Reading Fifteen Antibody Mutants Against YafQ

The target is the bacterial mRNA interferase YafQ.
Target sequence: MALFKHVNELLVAGEQLPVKNRDHILTGNWKGHRECHIEPDWLLIYRVNEVEKEIEYVRMGSHSDLF
Starting antibody, heavy chain then light chain, each numbered sequentially from its first residue: VH: QVQLPESGPRLVKPSETLSLTCSVSGESVSNIYYYWTWIRQHPGKGLEWIGNINHRGHTFYSPSLKTRLTISIDTSKNQFYLRLNSATAADTAVYYCARDINDLDSDGNWVVALDVWGQGTTVTVSS VL: DIVMTQSPLSLPVTPGEPASISCRSSQSLVDSDGDIDLDWYLQKPGQSPQLLIYLGSKRFSGVPDRFSGSGSGTYFTLKISRVEAEDVGVYYCMQSLYTPLTFGQGTKVEIK

A model of the two together, with the target as the first chain:
């Protein structure tokens, strides 16, 4: 499915993600990063570079892959 | 059968902290497909979503309550909690915990819905 | 915040007759996947709310087929094809597209 494409389009546009994507900041070792759901058990860890106006996609995987 | 009984003091004095516990049975609060939710219902009025928390402690809060609100989870006790500081009479309500599913249905559609609710507990904020 | 507005707020019914409740949202509830992020809940007298319809039109498990949901965009309808006495209570629509999740004011269905 093109769910990643939809999330990427919203992030690049600086728009809010829907509730189902559960977009939130990360803390601790991931400070400065965000996480959202592309599917219920498929997660995207990313970072926003405000200076360069870029979205940096760091990791992707299931809960068991990442945590 | 999944059950979500709410518990805590039924009378809270103004300016004190409103604190509630939801004790989950029949399901683990560590399940990755669920968010654990607080909702309240004011006397004679409709429903207000307060916020939720998942198994890793990630929270989403109603903006109107965010500055006074803490939701927390204890996976070892299979419980999640509501704290609302600086209570006022406007916080008088029936408080519900609920399970917010974040999973696919049988047709493969991504569902966000409150599929299981507790029985509710009345909290009165009064001197 | 997305504002949800229900009509009517009070709906007296006769058993066996159809009933219809509408809900409007202050913005479209169609998400980027094309899904309609709208639920319907029923709160029977003295009970907690229970899920009836999700994704605008899908019946939750155990919900009788006399309940149907329809609509898209900003206007939504819950219909009961033949009201039964057990259907009394307050019906709420809720949007699940953006935080905070918001409910309509409720529609009280009662036997007249």
């Amino acid at each position: 499915m093109a769910l990643f494409k939809h999330v990427n389009e919203l992030l690049v546009a600086g728009e809010q993600l829907p509730v189902k994507n559960r977009d939130h900041i990360l803390t601790g070792n991931w400070k400065g990063h965000r996480e959202c759901h592309i599917e219920p058990d498929w997660l995207l860890i990313y970072r926003v570079n405000e200076v360069e106006k870029e979205i940096e996609y760091v990791r992707m995987g299931s809960h068991s892959d990442l945590f | 059968q999944v059950q979500l009984p709410e518990s805590g003091p039924r009378l809270v004095k103004p300016s004190e902290t409103l604190s509630l516990t939801c004790s989950v049975s029949g399901e683990s609060v560590s399940n990755i497909y669920y968010y654990w939710t607080w909702i309240r219902q004011h006397p004679g009025k409709g429903l207000e979503w307060i916020g939720n928390i998942n198994h890793r402690g990630h929270t989403f809060y109603s903006p109107s309550l965010k500055t006074r609100l803490t939701i927390s989870i204890d996976t070892s006790k299979n419980q999640f909690y509501l704290r609302l500081n600086s209570a006022t009479a406007a916080d008088t309500a029936v408080y519900y915990c609920a399970r917010d599913i974040n999973d696919l249905d049988s047709d493969g559609n991504w569902v966000v819905a409150l599929d299981v609710w507790g029985q509710g507990t009345t909290v009165t904020v009064s001197s | 915040d997305i504002v949800m507005t229900q009509s009517p707020l009070s709906l007296p019914v006769t058993p066996g007759e159809p009933a219809s409740i509408s809900c409007r949202s202050s913005q479209s509830l169609v998400d980027s996947d094309g899904d309609i992020d709208l639920d319907w809940y029923l709160q029977k007298p003295g009970q907690s709310p229970q899920l009836l319809i999700y994704l605008g039109s899908k019946r939750f498990s155990g919900v009788p087929d006399r309940f149907s949901g329809s609509g898209s965009g900003t206007y939504f309808t819950l219909k009961i094809s033949r009201v039964e006495a057990e259907d009394v209570g307050v019906y709420y629509c809720m949007q699940s597209l953006y935080t905070p999740l918001t409910f309509g004011q409720g529609t009280k269905v009662e036997i007249k």
Every structure here is modelled, and every ranking reflects a structure prediction model's interface score for each variant; nothing has been measured, and whether any of these antibodies really binds is unknown.

The first mutant carries one substitution, heavy-chain L104Y in CDR-H3. In the baseline, L104 packs against P40 of the target. The mutant ranks level with the baseline, which stays in place. Y104 keeps the contact with P40 and adds a hydrogen bond to the target's E39. Tyrosine offers both an aromatic ring and a polar hydroxyl, which probably explains how it serves both neighbors, though the extra bond brings no predicted gain here.

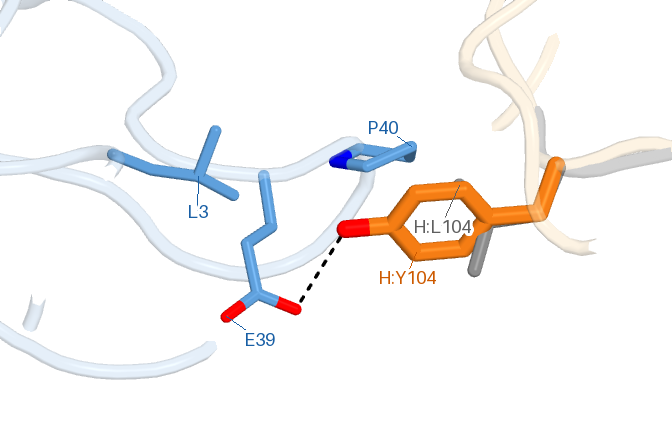
Close-up of heavy-chain L104Y, with the old side chain in gray, the new one in orange and target residues L3, E39 and P40 in blue. In every panel, a dashed line is a polar contact in that particular model; only those that persist from model to model count as bonds in the text.

Next comes heavy-chain D100Y/L104W with light-chain S96P. D100, in CDR-H3, forms a salt bridge with the target's R22; L104 packs against P40; S96, in CDR-L3, only grazes V19. This mutant underperforms the baseline by a wide margin in silico, so the baseline stands. The model finds no reliable placement for the mutant, so its new contacts cannot be read. One likely cost is the loss of the negative charge that faces R22, but the three substitutions cannot be separated.

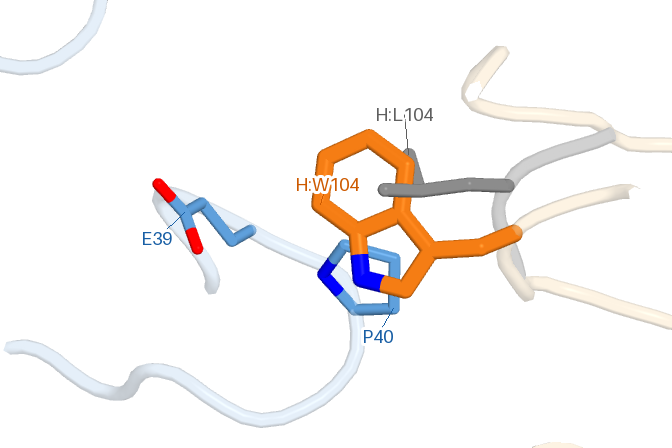
Close-up of heavy-chain L104W beside target residues E39 and P40.

Heavy-chain W110E is then combined with light-chain L97Y/Y98L. W110, in CDR-H3, lies across the target's K20, H37, I38, E39 and P40. In CDR-L3, L97 packs against P18 and pairs backbone to backbone with V19, while Y98 covers Q16, L17 and P18. By the score the mutant is inferior, and the baseline is kept. E110 gains a salt bridge with K20 but touches only K20 and P40. Y97 keeps its predecessor's contacts, and L98 reaches only Q16. The likeliest reason is lost aromatic surface, since a small acid covers far less than a tryptophan, although the trio hides each residue's share.

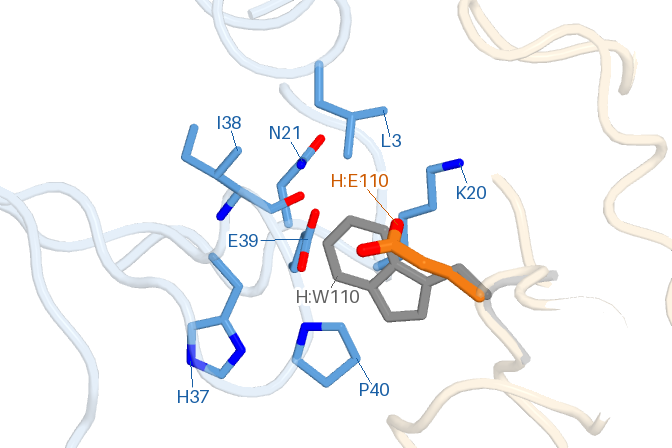
Close-up of heavy-chain W110E, with target residues L3, K20, N21, H37, I38, E39 and P40.

Heavy-chain I32K/N102Y changes two loops at once. I32, in CDR-H1, packs against D41 and H63 of the target; N102, in CDR-H3, makes only slight contact with K20, R22, H37 and P40. The mutant ranks far lower, and the baseline does not move. With no dependable pose for this pair, the contacts do not explain the drop, nor do they show which substitution matters more.

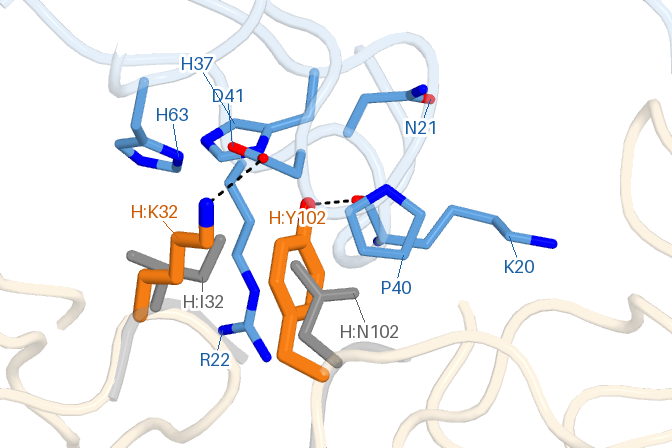
Close-up of heavy-chain I32K and N102Y near target residues K20, N21, R22, H37, P40, D41 and H63.

Heavy-chain N52D is a single substitution in CDR-H2, where N52 just brushes the target's R22. The mutant outperforms the baseline in silico and becomes the new baseline. D52 now forms a salt bridge with R22. The two side chains are nearly the same size, so the added negative charge opposite a positive one is the probable reason.

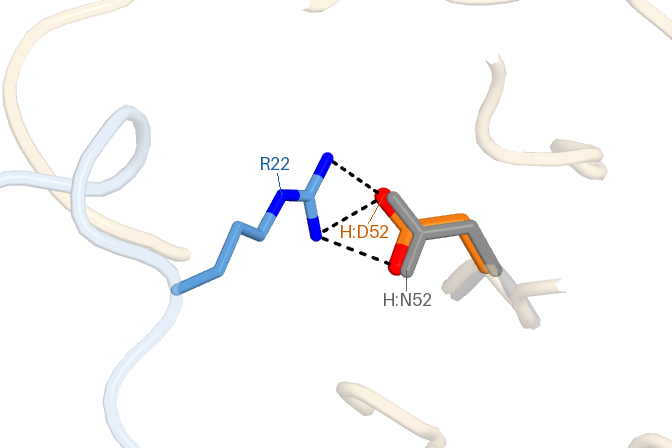
Close-up of heavy-chain N52D facing target residue R22.

On that new baseline, heavy-chain D100N/L104Y joins light-chain D37R. D100 holds a salt bridge with R22, L104 packs against P40, and D37, in CDR-L1, has no steady contact with the target. The mutant ranks higher and takes over as the baseline. N100 only skims R22, while Y104 again packs on P40 and E39 and hydrogen-bonds to E39. R37 sits near K20, a like charge, and the neighboring light-chain D35 loses its salt bridge with K20. The gain from Y104 may outweigh these losses, but L104Y was neutral alone in the earlier background, so the credit stays with the trio.

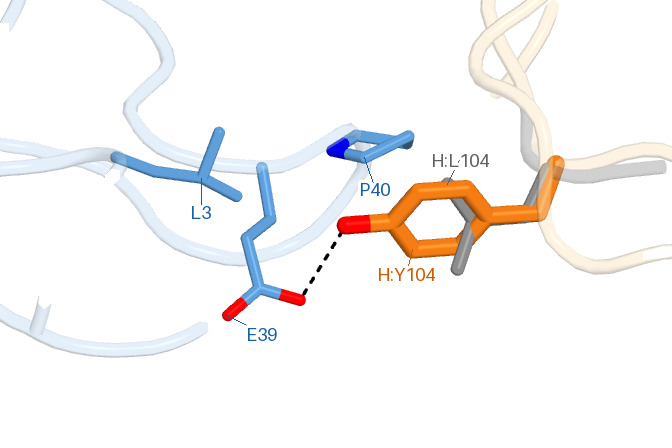
Close-up of heavy-chain L104Y in the triple mutant, with target residues L3, E39 and P40.

Heavy-chain D52G is paired with light-chain D35S. D52 carries the salt bridge to R22, and D35, in CDR-L1, now merely grazes K20. This mutant is inferior by the score, so the baseline remains. Neither G52 nor S35 keeps a steady contact with the target. Heavy-chain N100 picks up a hydrogen bond to R22, yet light-chain D33 loses its hydrogen bond to H6 and its salt bridge with K20. Removing the acid opposite R22 is a plausible cause, though D35S changes at the same time.

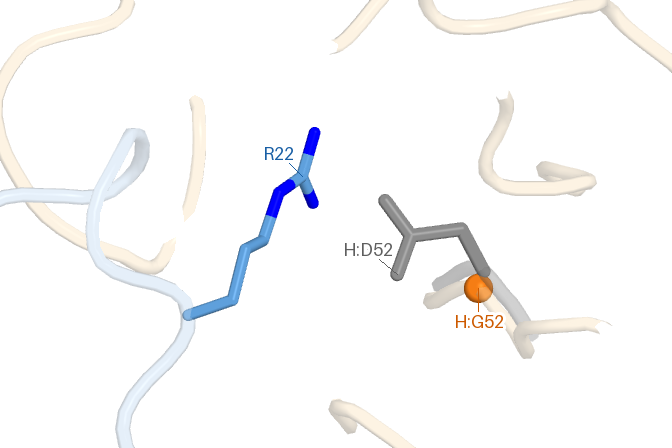
Close-up of heavy-chain D52G near target residue R22.

Another mutant combines heavy-chain N102V with light-chain D35E/L97I. In the current baseline, the N102 side chain hydrogen-bonds to the backbone of the target's K20; D35 lightly touches K20; L97 packs against P18 and shares a backbone pairing with V19. The mutant ranks lower, and the baseline holds. V102 makes only marginal contact, E35 finds no steady partner, and I97 keeps the backbone pairing but not the packing on P18. Valine's side chain cannot hydrogen-bond, which may account for part of the fall.

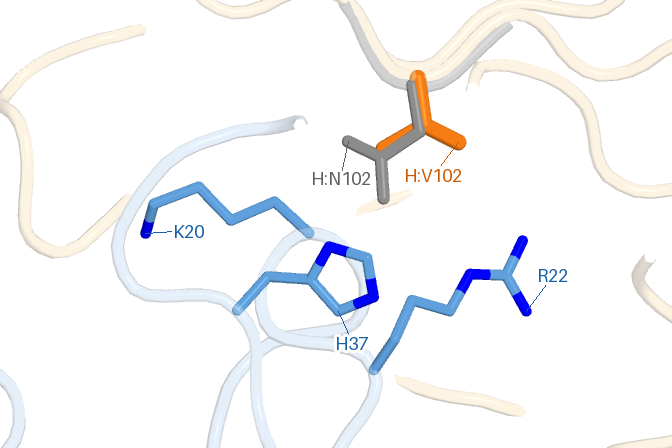
Close-up of heavy-chain N102V, with target residues K20, R22 and H37.

Heavy-chain F60Y and light-chain T99L are tried together. F60, in CDR-H2, packs against the target's R22 and D23; T99, in CDR-L3, slightly touches Q16 and V19. The pair is superior to the baseline by the score and replaces it. The Y60 side chain hydrogen-bonds to the backbone of R22 and packs on R22 and H24, while L99 packs against V19. Heavy-chain H58 gives up its hydrogen bond to H24, and light-chain L101 its packing on V19. A hydroxyl on one side and a greasier side chain on the other probably both suit their surroundings, but the pair does not show how the gain divides.

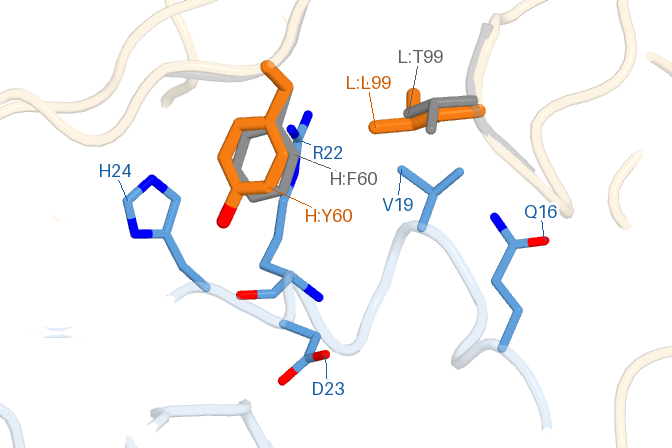
Close-up of heavy-chain F60Y and light-chain T99L, with target residues Q16, V19, R22, D23 and H24.

Heavy-chain Y60L now meets light-chain L97V/Y98R. Y60 has its hydrogen bond to the backbone of R22 and its packing on R22 and H24; L97 packs on P18 and pairs with V19; Y98 covers Q16, L17 and P18. The mutant falls far below the baseline, which is retained. L60 packs only on R22, V97 keeps just the backbone pairing, and the R98 side chain hydrogen-bonds to the backbone of Q16. The shared theme is probably lost packing, with no single substitution to blame.

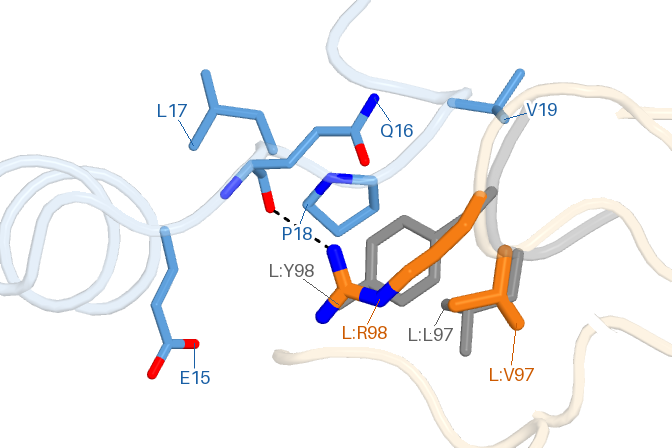
Close-up of light-chain L97V and Y98R, with target residues E15, Q16, L17, P18 and V19.

Heavy-chain D52N stands alone, replacing the residue that forms the salt bridge with R22. It underperforms in silico, and the baseline is unchanged. N52 only skims R22, even though heavy-chain N100 gains a hydrogen bond to R22 and V112 packs on V19. Asparagine is close to aspartate in size but has no charge, so the missing charge is the likely cause.

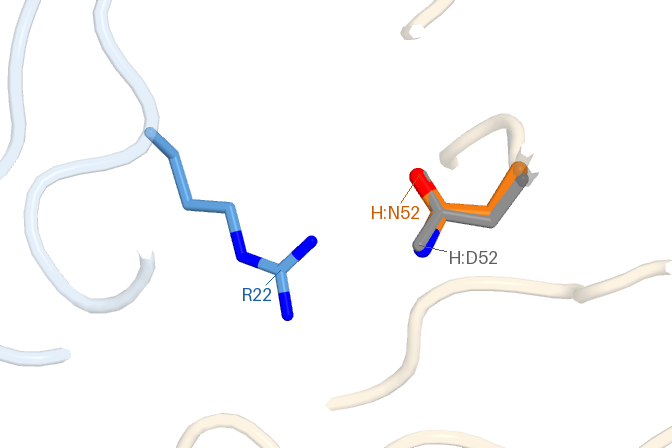
Close-up of heavy-chain D52N beside target residue R22.

Heavy-chain D52Y is joined by light-chain D33V. D52 pairs with R22, while D33, in CDR-L1, hydrogen-bonds to H6 and forms a salt bridge with K20. The mutant ranks far lower, leaving the baseline in place. No trustworthy pose emerges, so new contacts cannot be described. Both substitutions remove an acid that faces a basic target residue, which is a reasonable suspect.

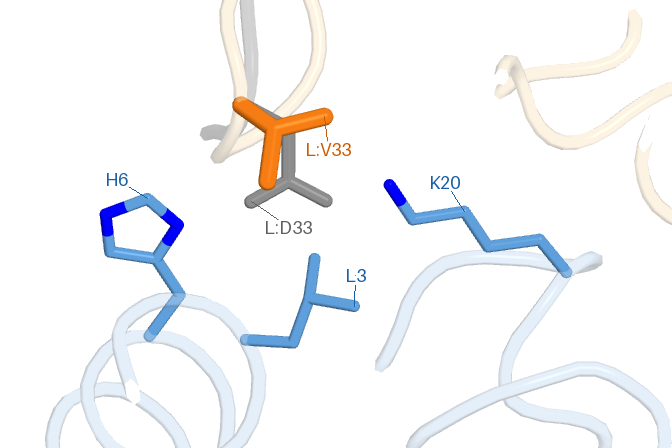
Close-up of light-chain D33V, laid onto the earlier design's pose, with target residues L3, H6 and K20.

Light-chain S32E is a single substitution in CDR-L1, where S32 packs against the target's H6. By the score the mutant is on a par with the baseline, which is kept. E32 still packs on H6 but brings its negative charge close to the target's E9. That repulsion may cancel whatever the longer side chain offers.

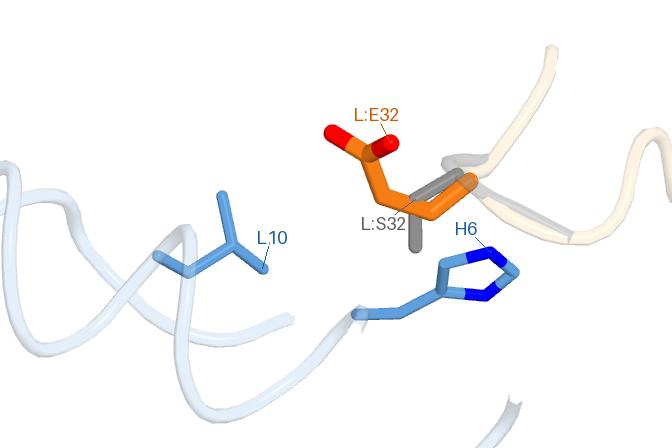
Close-up of light-chain S32E, with target residues H6 and L10.

Three heavy-chain substitutions follow, D52Y/D103M/Y104H. D52 holds the salt bridge with R22, D103 grazes P40 from CDR-H3, and Y104 hydrogen-bonds to E39 while packing on E39 and P40. The mutant is inferior by a large margin, and the baseline survives. Y52 packs on R22 and hydrogen-bonds to it, M103 still only grazes P40, and H104 packs on P40 but loses E39. Uncharged tyrosine probably replaces the salt bridge poorly, though the other two changes may contribute.

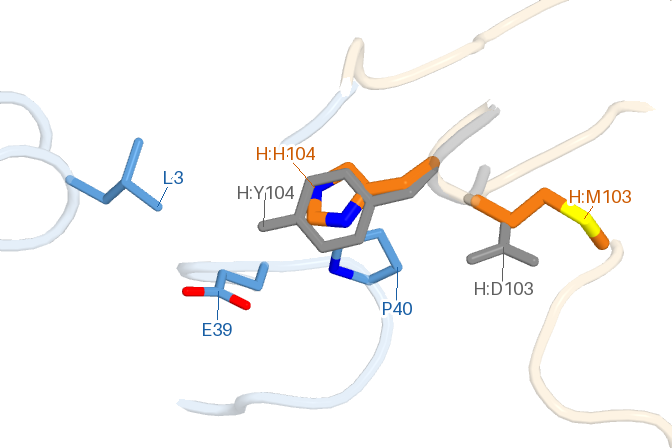
Close-up of heavy-chain D103M and Y104H, with target residues L3, E39 and P40.

Heavy-chain T59Y alters a CDR-H2 residue whose backbone hydrogen-bonds to the target's H24. The mutant scores about the same as the baseline, which stays. Y59 makes the same backbone bond. Because the side chain is not what makes this contact, swapping it plausibly matters little.

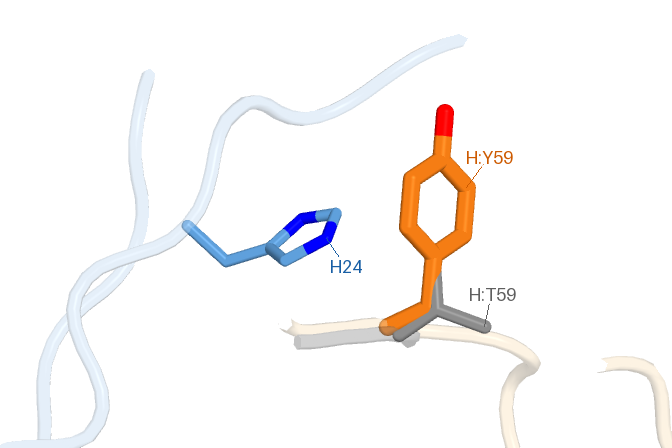
Close-up of heavy-chain T59Y near target residue H24.

The best design overall is therefore the F60Y/T99L mutant, which carries heavy-chain N52D, F60Y, D100N and L104Y with light-chain D37R and T99L. It ranks far higher than the starting antibody.
Best design, heavy chain then light chain: VH: QVQLPESGPRLVKPSETLSLTCSVSGESVSNIYYYWTWIRQHPGKGLEWIGDINHRGHTYYSPSLKTRLTISIDTSKNQFYLRLNSATAADTAVYYCARNINDYDSDGNWVVALDVWGQGTTVTVSS VL: DIVMTQSPLSLPVTPGEPASISCRSSQSLVDSDGDIRLDWYLQKPGQSPQLLIYLGSKRFSGVPDRFSGSGSGTYFTLKISRVEAEDVGVYYCMQSLYLPLTFGQGTKVEIK

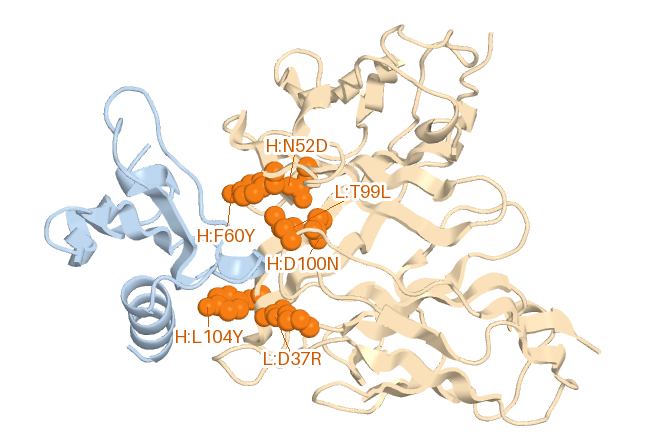
The whole final complex, with the target in pale blue, the antibody in pale orange and the side chains that differ from the start as orange spheres.

What do the predictions favor against this target? The clearest lesson is an acid at heavy-chain 52, facing R22: N52D ranks higher and D52N lower, each on its own, and the glycine and tyrosine mutants also lose, though in combinations. The other lessons are more tentative. At heavy-chain 104, tyrosine suits P40 and E39, but it is neutral alone and helps only within a trio. Heavy-chain 60 seems to want an aromatic residue with a hydroxyl, able to reach the backbone of R22, and light-chain 99 a greasy one against V19; those two gains arrive together. Keeping broad W110 over K20 to P40, N102 at the backbone of K20, L97 and Y98 around P18, and acidic D33 near H6 and K20 looks prudent, since every mutant that changes them loses, always alongside other substitutions. Heavy-chain 59 and light-chain 32 tolerate the single changes tried. What to avoid, on this evidence, is stripping negative charge from the R22 contact at position 52, and trading large packing side chains for small or charged ones.